Scientist: The target is a helix-turn-helix protein from Bacilli, possibly a single domain of it: MLRIKELLEEKNISIYQLSKLTGLYDSTLNNIVNNSEANPTFNKICKIADALEVSLDELRGDKHDPH

The starting antibody Fv, numbered sequentially along each chain: VH: QVQLPESGPRLVKPSETLSLTCSVSGESISSSKNSYTWIRQHPGKGLEWIGNIFYDGSTSYSPSLKTRLTISIDTSKNQFYLRLNSATAADTAVYYCAREGQSEDSSGTVNFLMDVWGQGTTVTVSS VL: DIVMTQSPLSLPVTPGEPASISCRSSQSLENRVGRTLLDWYLQKPGQSPQLLIYLASNRFSGVPDRFSGSGSGTYFTLKISRVEAEDVGVYYCMQNLLAPLTFGQGTKVEIK

The two are predicted to dock like this:
């Protein structure tokens, strides 16, 4: 669902770096990035979007994506 | 109390691999949710971050060392390791391992501290 | 990489007098939740570095209250209100925001 792993790879940002930027535990972010069943809170999603400097839509990879 | 003694050969020949072990006591690497870090200090110089590793094996490396560097972990031995290939005299340093502890403040924000350091081990790269 | 620049590099002090060390970063050390990821370490002669201050201004457990940190953005200060003989050593600032983590050059504090 969420495109966080793809965005990290595109931006060359590690989970360690994301942890520093968001103030979230590395283990929490690792679960969000690698577990498709993860259910992060809206607040966590907002912190991740802010740290990656993307919109929530970009994080979702919704229908305005040409593919 | 957590302790992080470093160990390994004190003398390494040029072109060979520099290999060090950090033994973690006083906490379990697999359950602590901490990261573990290698830092070095060249003779008469300041501190240089090498890289870190989490209990799940994920790593972050200094770009200047990345092509020669491997940091690994063995949770069953409660140890983590440094391998630096193709050693040169420029790798002569005191090597420290450190724990980067993660703790949550009252606002729910996680903060990172290199709060426990090993005693350091000197490695000389010389023919 | 974030460059950390300390001043002065050598600081001879008289016991009982104040000392001040500055640290400048090449970019802001504030993370997205408003924390400043700047730490201070002391390395006493013959010892490993030890954490003094984290998040620019928080004293680590066991650190005497004569040590204080301040600053935000790109400029930071460590102050010792009254230097004691045990405070000699090399002080390092470190940015803890972006890998590779980087240290200032160090400030050697010694009794004159």

Colleague: All structures and outcomes here are computed predictions, with no experimental check.

Scientist: The first trial is light-chain R32K, in CDR-L1. The arginine makes a backbone hydrogen bond with target L21, lies against L21, D50, A51 and E53, and forms a salt bridge with E53. True or false: the edit weakens binding.

Colleague: False; predicted binding is about the same, so the starting design remains the current lead. Lysine keeps the backbone bond but loses D50 and E53, suggesting the salt bridge contributes little.

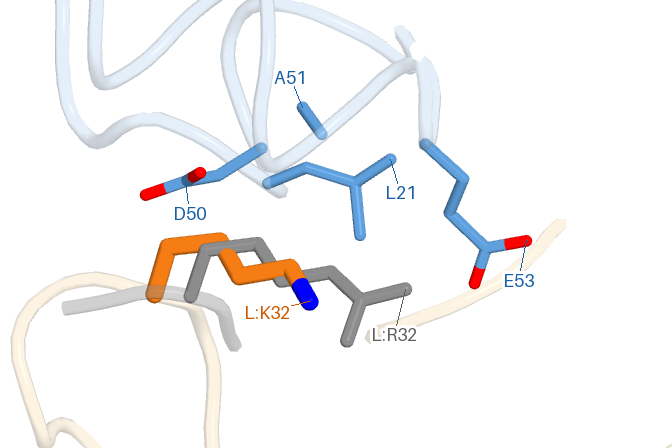
Light-chain R32K near target L21, D50, A51 and E53, with the old side chain gray, the new one orange and target residues blue. Dashes in these pictures mark polar contacts in a single prediction; the text follows the consensus of the predictions, so the two can differ.

Scientist: Heavy-chain F54, in CDR-H2, rests against target Y16 and D26. What happens to affinity with F54L?

Colleague: Predicted affinity rises sharply, and this becomes the current lead. Leucine touches the same residues, while heavy-chain Q102 gains a hydrogen bond to target D26 and heavy-chain D56 no longer sits near that like charge. The smaller side chain may let the loops settle better around D26.

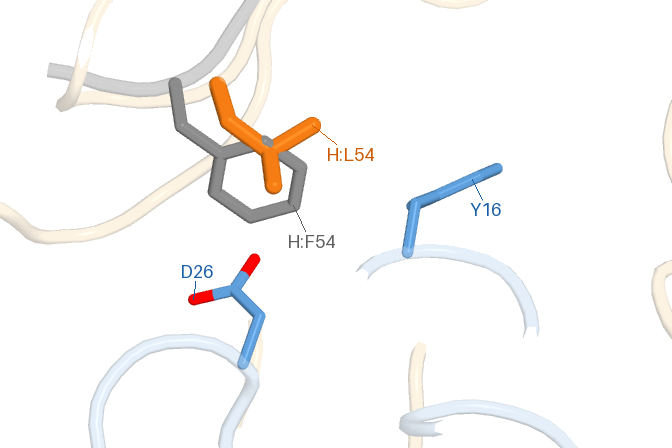
Heavy-chain F54L beside target Y16 and D26.

Scientist: Light-chain R32D reverses the charge that pairs with target E53. Favourable or unfavourable?

Colleague: Neither; it is predicted to be neutral and isn't kept. Aspartate retains the backbone bond to target L21 and touches A51. Positive charge again seems dispensable.

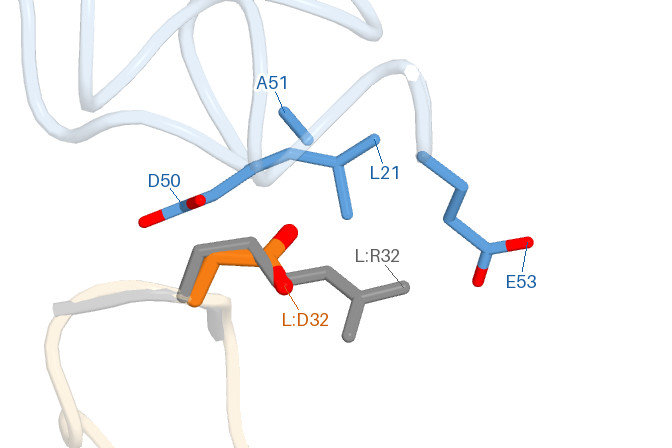
Light-chain R32D near target L21, D50, A51 and E53.

Scientist: Would light-chain R32L, replacing that salt-bridging arginine with a hydrophobic residue, hold the target more firmly?

Colleague: No, about as firmly in the prediction, so arginine stays. Leucine keeps the backbone bond and covers target L21, D50 and A51, perhaps enough to offset losing E53.

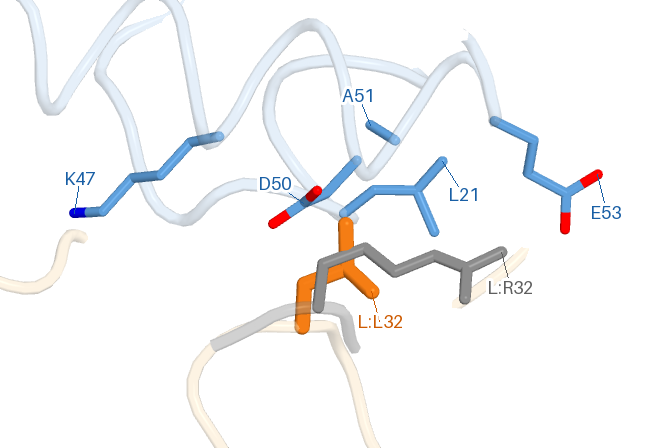
Light-chain R32L with target L21, K47, D50, A51 and E53.

Scientist: Light-chain L98, in CDR-L3, only grazes target Q17. Which way does binding move with L98P?

Colleague: Steeply downward in the prediction, so it is dropped. Proline meets target I13 and L21, while heavy-chain L54, Y55 and Q102 lose contacts around target D26 and S27. Its rigid ring may reshape the loop and shift the whole pose.

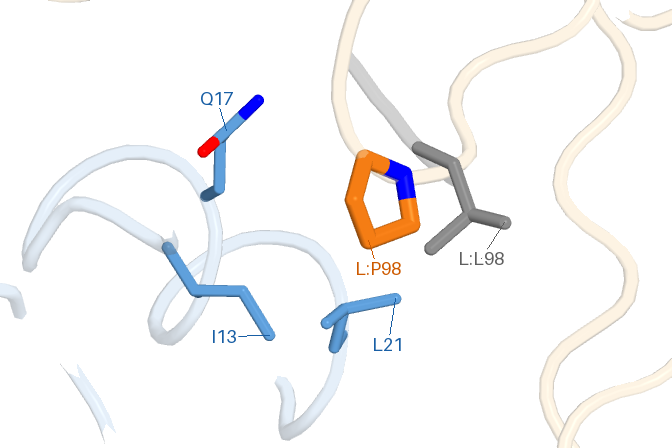
Light-chain L98P with target I13, Q17 and L21, the old binder overlaid on the new pose.

Scientist: Next door, light-chain A99 makes a backbone hydrogen bond to target Q17. Is A99N likely to hurt?

Colleague: Yes, it is predicted to hurt badly, and alanine stays. The bond disappears, asparagine merely brushes target Y16 and Q17, and heavy-chain contacts with Y16 and D26 are lost. There is probably too little room against this helix.

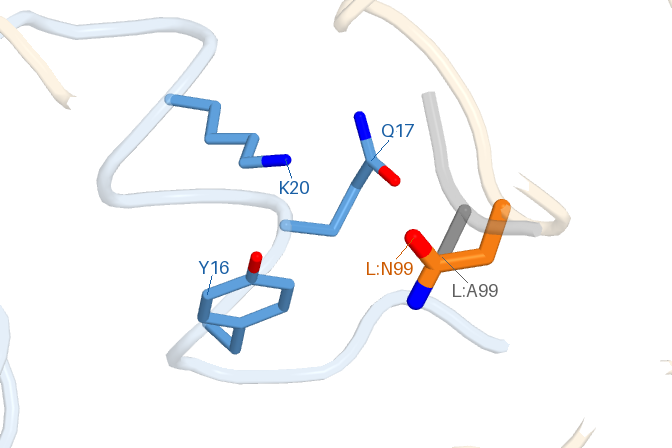
Light-chain A99N near target Y16, Q17 and K20.

Scientist: Now heavy-chain S32R and K33R together, in CDR-H1. The serine has no stable contact, and the lysine skims target D26 and S27. True or false: the pair binds less well than the current lead.

Colleague: False; predicted binding improves, and both edits join the current lead. Heavy-chain R32 reaches target S27, and R33 lies against Y25. Long arginines plausibly extend the interface, though this trial cannot divide the credit.

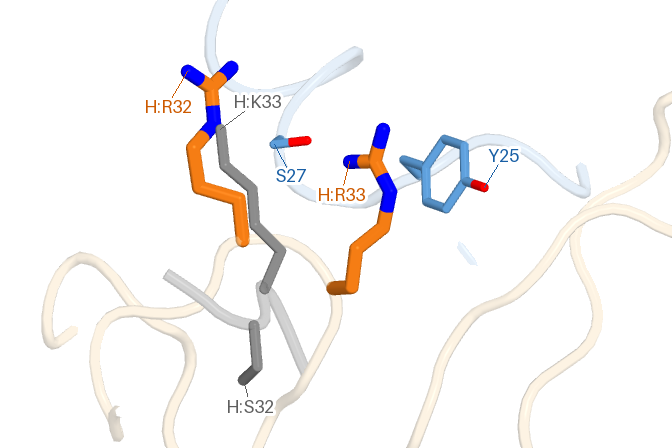
Heavy-chain S32R and K33R with target Y25 and S27.

Scientist: Heavy-chain Q102, in CDR-H3, touches target Y25 and hydrogen-bonds to both the backbone and side chain of D26. What does Q102F do to affinity?

Colleague: Predicted affinity falls sharply, so glutamine stays. Phenylalanine still touches Y25 but cannot make those bonds, and heavy-chain E104 loses its Y25 contact. Target D26 seems to need a polar partner here.

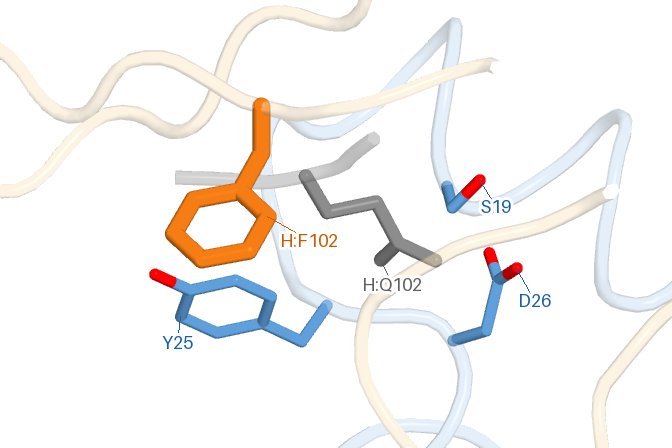
Heavy-chain Q102F near target S19, Y25 and D26.

Scientist: Heavy-chain S103 hardly reaches target Y25. Is S103F favourable or unfavourable?

Colleague: It looks neutral in the prediction and isn't adopted. The ring finds no lasting contact, so it probably points away from the target.

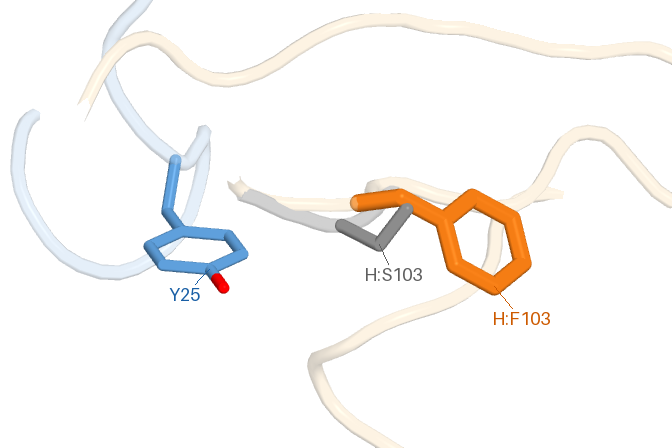
Heavy-chain S103F near target Y25.

Scientist: Light-chain R32 still touches target L21, D50 and A51 and pairs with E53. Would R32K give the current lead a firmer hold?

Colleague: No, the predicted hold is much the same, and arginine remains. This time lysine preserves all those contacts, including the salt bridge, as suits a conservative swap.

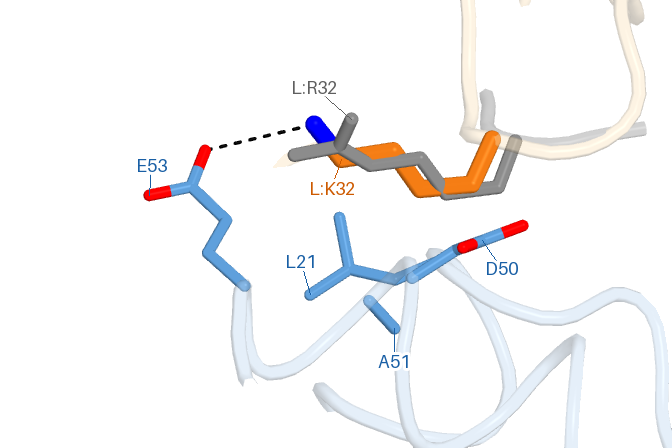
Light-chain R32K beside target L21, D50, A51 and E53.

Scientist: Next come heavy-chain R33K and S60Q. The arginine lies against target Y25, and the CDR-H2 serine hydrogen-bonds to target S14. Which way does binding go?

Colleague: There is no clear predicted change, so neither is kept. Lysine still touches Y25. Glutamine trades the S14 bond for contact with target Y16, which heavy-chain N52 loses. These exchanges may simply balance.

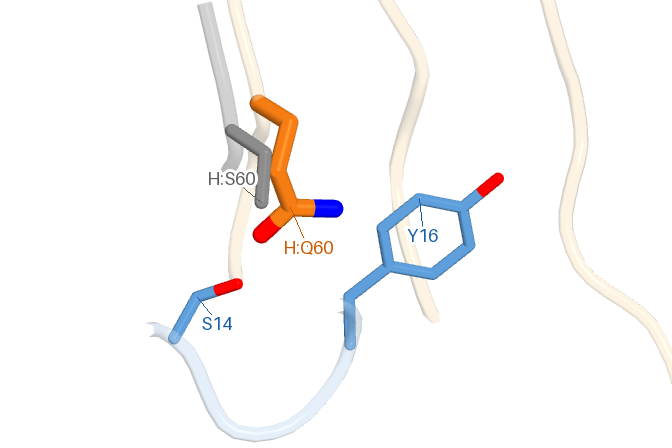
Heavy-chain S60Q with target S14 and Y16.

Scientist: In CDR-H2, heavy-chain N52 touches target Y16, while Y55 lies against target D26 and S27 and hydrogen-bonds to N30. Are N52L and Y55L together likely to hurt?

Colleague: No, predicted binding stays about level, and the current lead stands. Heavy-chain L52 keeps Y16, but L55 has no steady partner and heavy-chain R32 loses S27. The contacts don't explain why those losses cost so little.

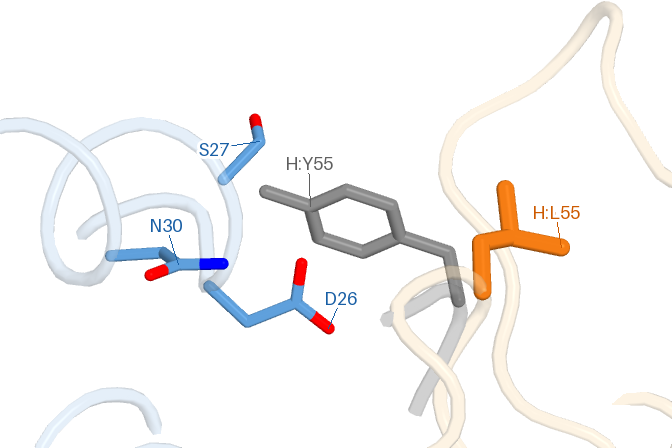
Heavy-chain Y55L near target D26, S27 and N30.

Scientist: Heavy-chain S35, in CDR-H1, grazes target Y16, and light-chain L37, in CDR-L1, rests on target K20. True or false: S35R with L37A binds less well.

Colleague: True, predicted binding is weaker, and both are discarded. Arginine touches target Y16, hydrogen-bonds to S19 and forms a salt bridge with D26, but sits near the positive K20. Alanine loses K20, and light-chain R32 loses its backbone bond to target L21. Repulsion, lost packing or both could be responsible.

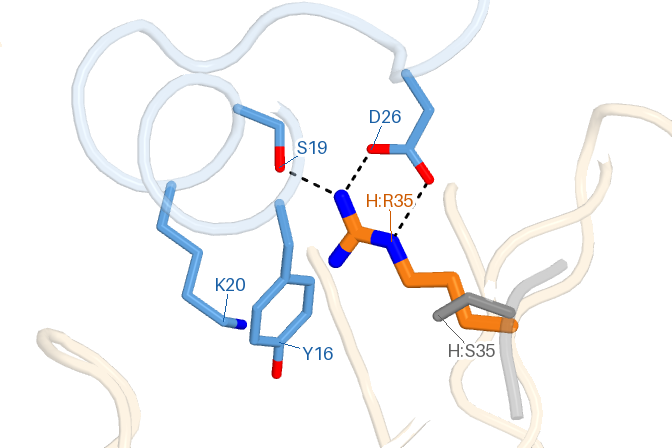
Heavy-chain S35R with target Y16, S19, K20 and D26.

Scientist: Back to light-chain R32, with its contacts to target L21, D50, A51 and E53. What happens to affinity with R32V?

Colleague: Predicted affinity rises, making this the current lead. Valine keeps the backbone bond to L21 and nestles against target T22, K47, D50 and A51. Since leucine was neutral, its compact, branched shape probably matters more than hydrophobicity alone.

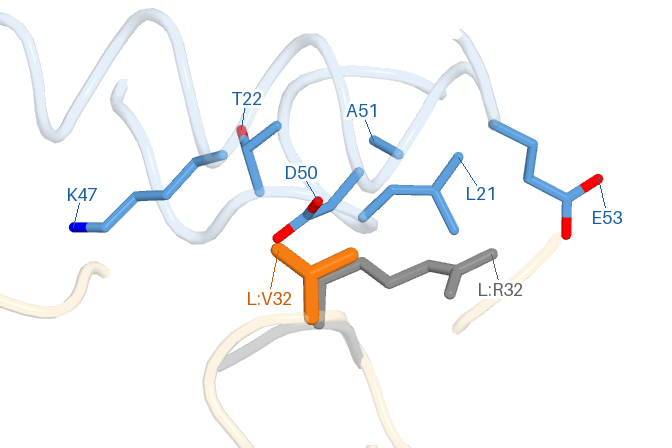
Light-chain R32V with target L21, T22, K47, D50, A51 and E53.

Scientist: Heavy-chain Y55F removes the hydroxyl from the tyrosine that touches target D26 and S27 and hydrogen-bonds to N30. Favourable or unfavourable?

Colleague: Neither, by the prediction, so tyrosine stays. Phenylalanine touches all three residues without that bond, which appears to add little.

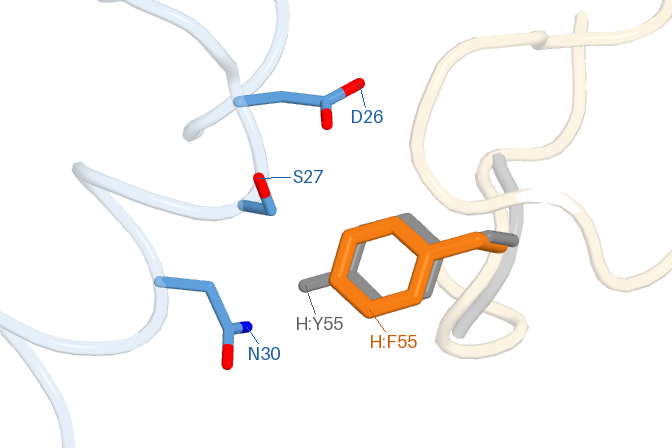
Heavy-chain Y55F beside target D26, S27 and N30.

Scientist: Which design is best overall?

Colleague: The one carrying heavy-chain S32R, K33R and F54L with light-chain R32V. It is predicted to bind far better than the start, with a confidently modelled interface: VH: QVQLPESGPRLVKPSETLSLTCSVSGESISSRRNSYTWIRQHPGKGLEWIGNILYDGSTSYSPSLKTRLTISIDTSKNQFYLRLNSATAADTAVYYCAREGQSEDSSGTVNFLMDVWGQGTTVTVSS VL: DIVMTQSPLSLPVTPGEPASISCRSSQSLENVVGRTLLDWYLQKPGQSPQLLIYLASNRFSGVPDRFSGSGSGTYFTLKISRVEAEDVGVYYCMQNLLAPLTFGQGTKVEIK

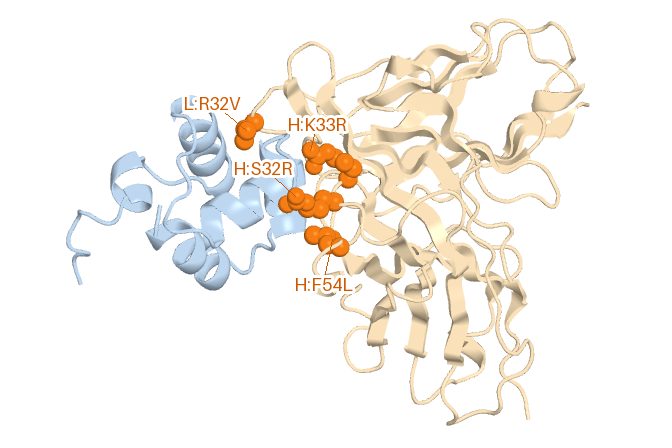
The final complex, with the target pale blue, the binder pale orange and side chains that differ from the start as orange spheres.

Scientist: So what does this target want from a binder?

Colleague: Around target Y16 and Y25 to S27, the predictions favor leucine over phenylalanine at heavy-chain 54, a hydrogen-bonding glutamine at 102, and long basic side chains at 32 and 33. At light-chain 32, they favor a compact valine that keeps the backbone bond to target L21.

The modelled interface also rests on positions never edited: heavy-chain E100 pairs with target K20, F112 covers S19 and K20, V110 lines the G23 to Y25 loop, and light-chain N31 and N96 hydrogen-bond to K20.

The predictions favor keeping light-chain A99 small beside target Q17. They argue against proline at light-chain 98, phenylalanine at heavy-chain 102, and combining arginine at heavy-chain 35 with alanine at light-chain 37.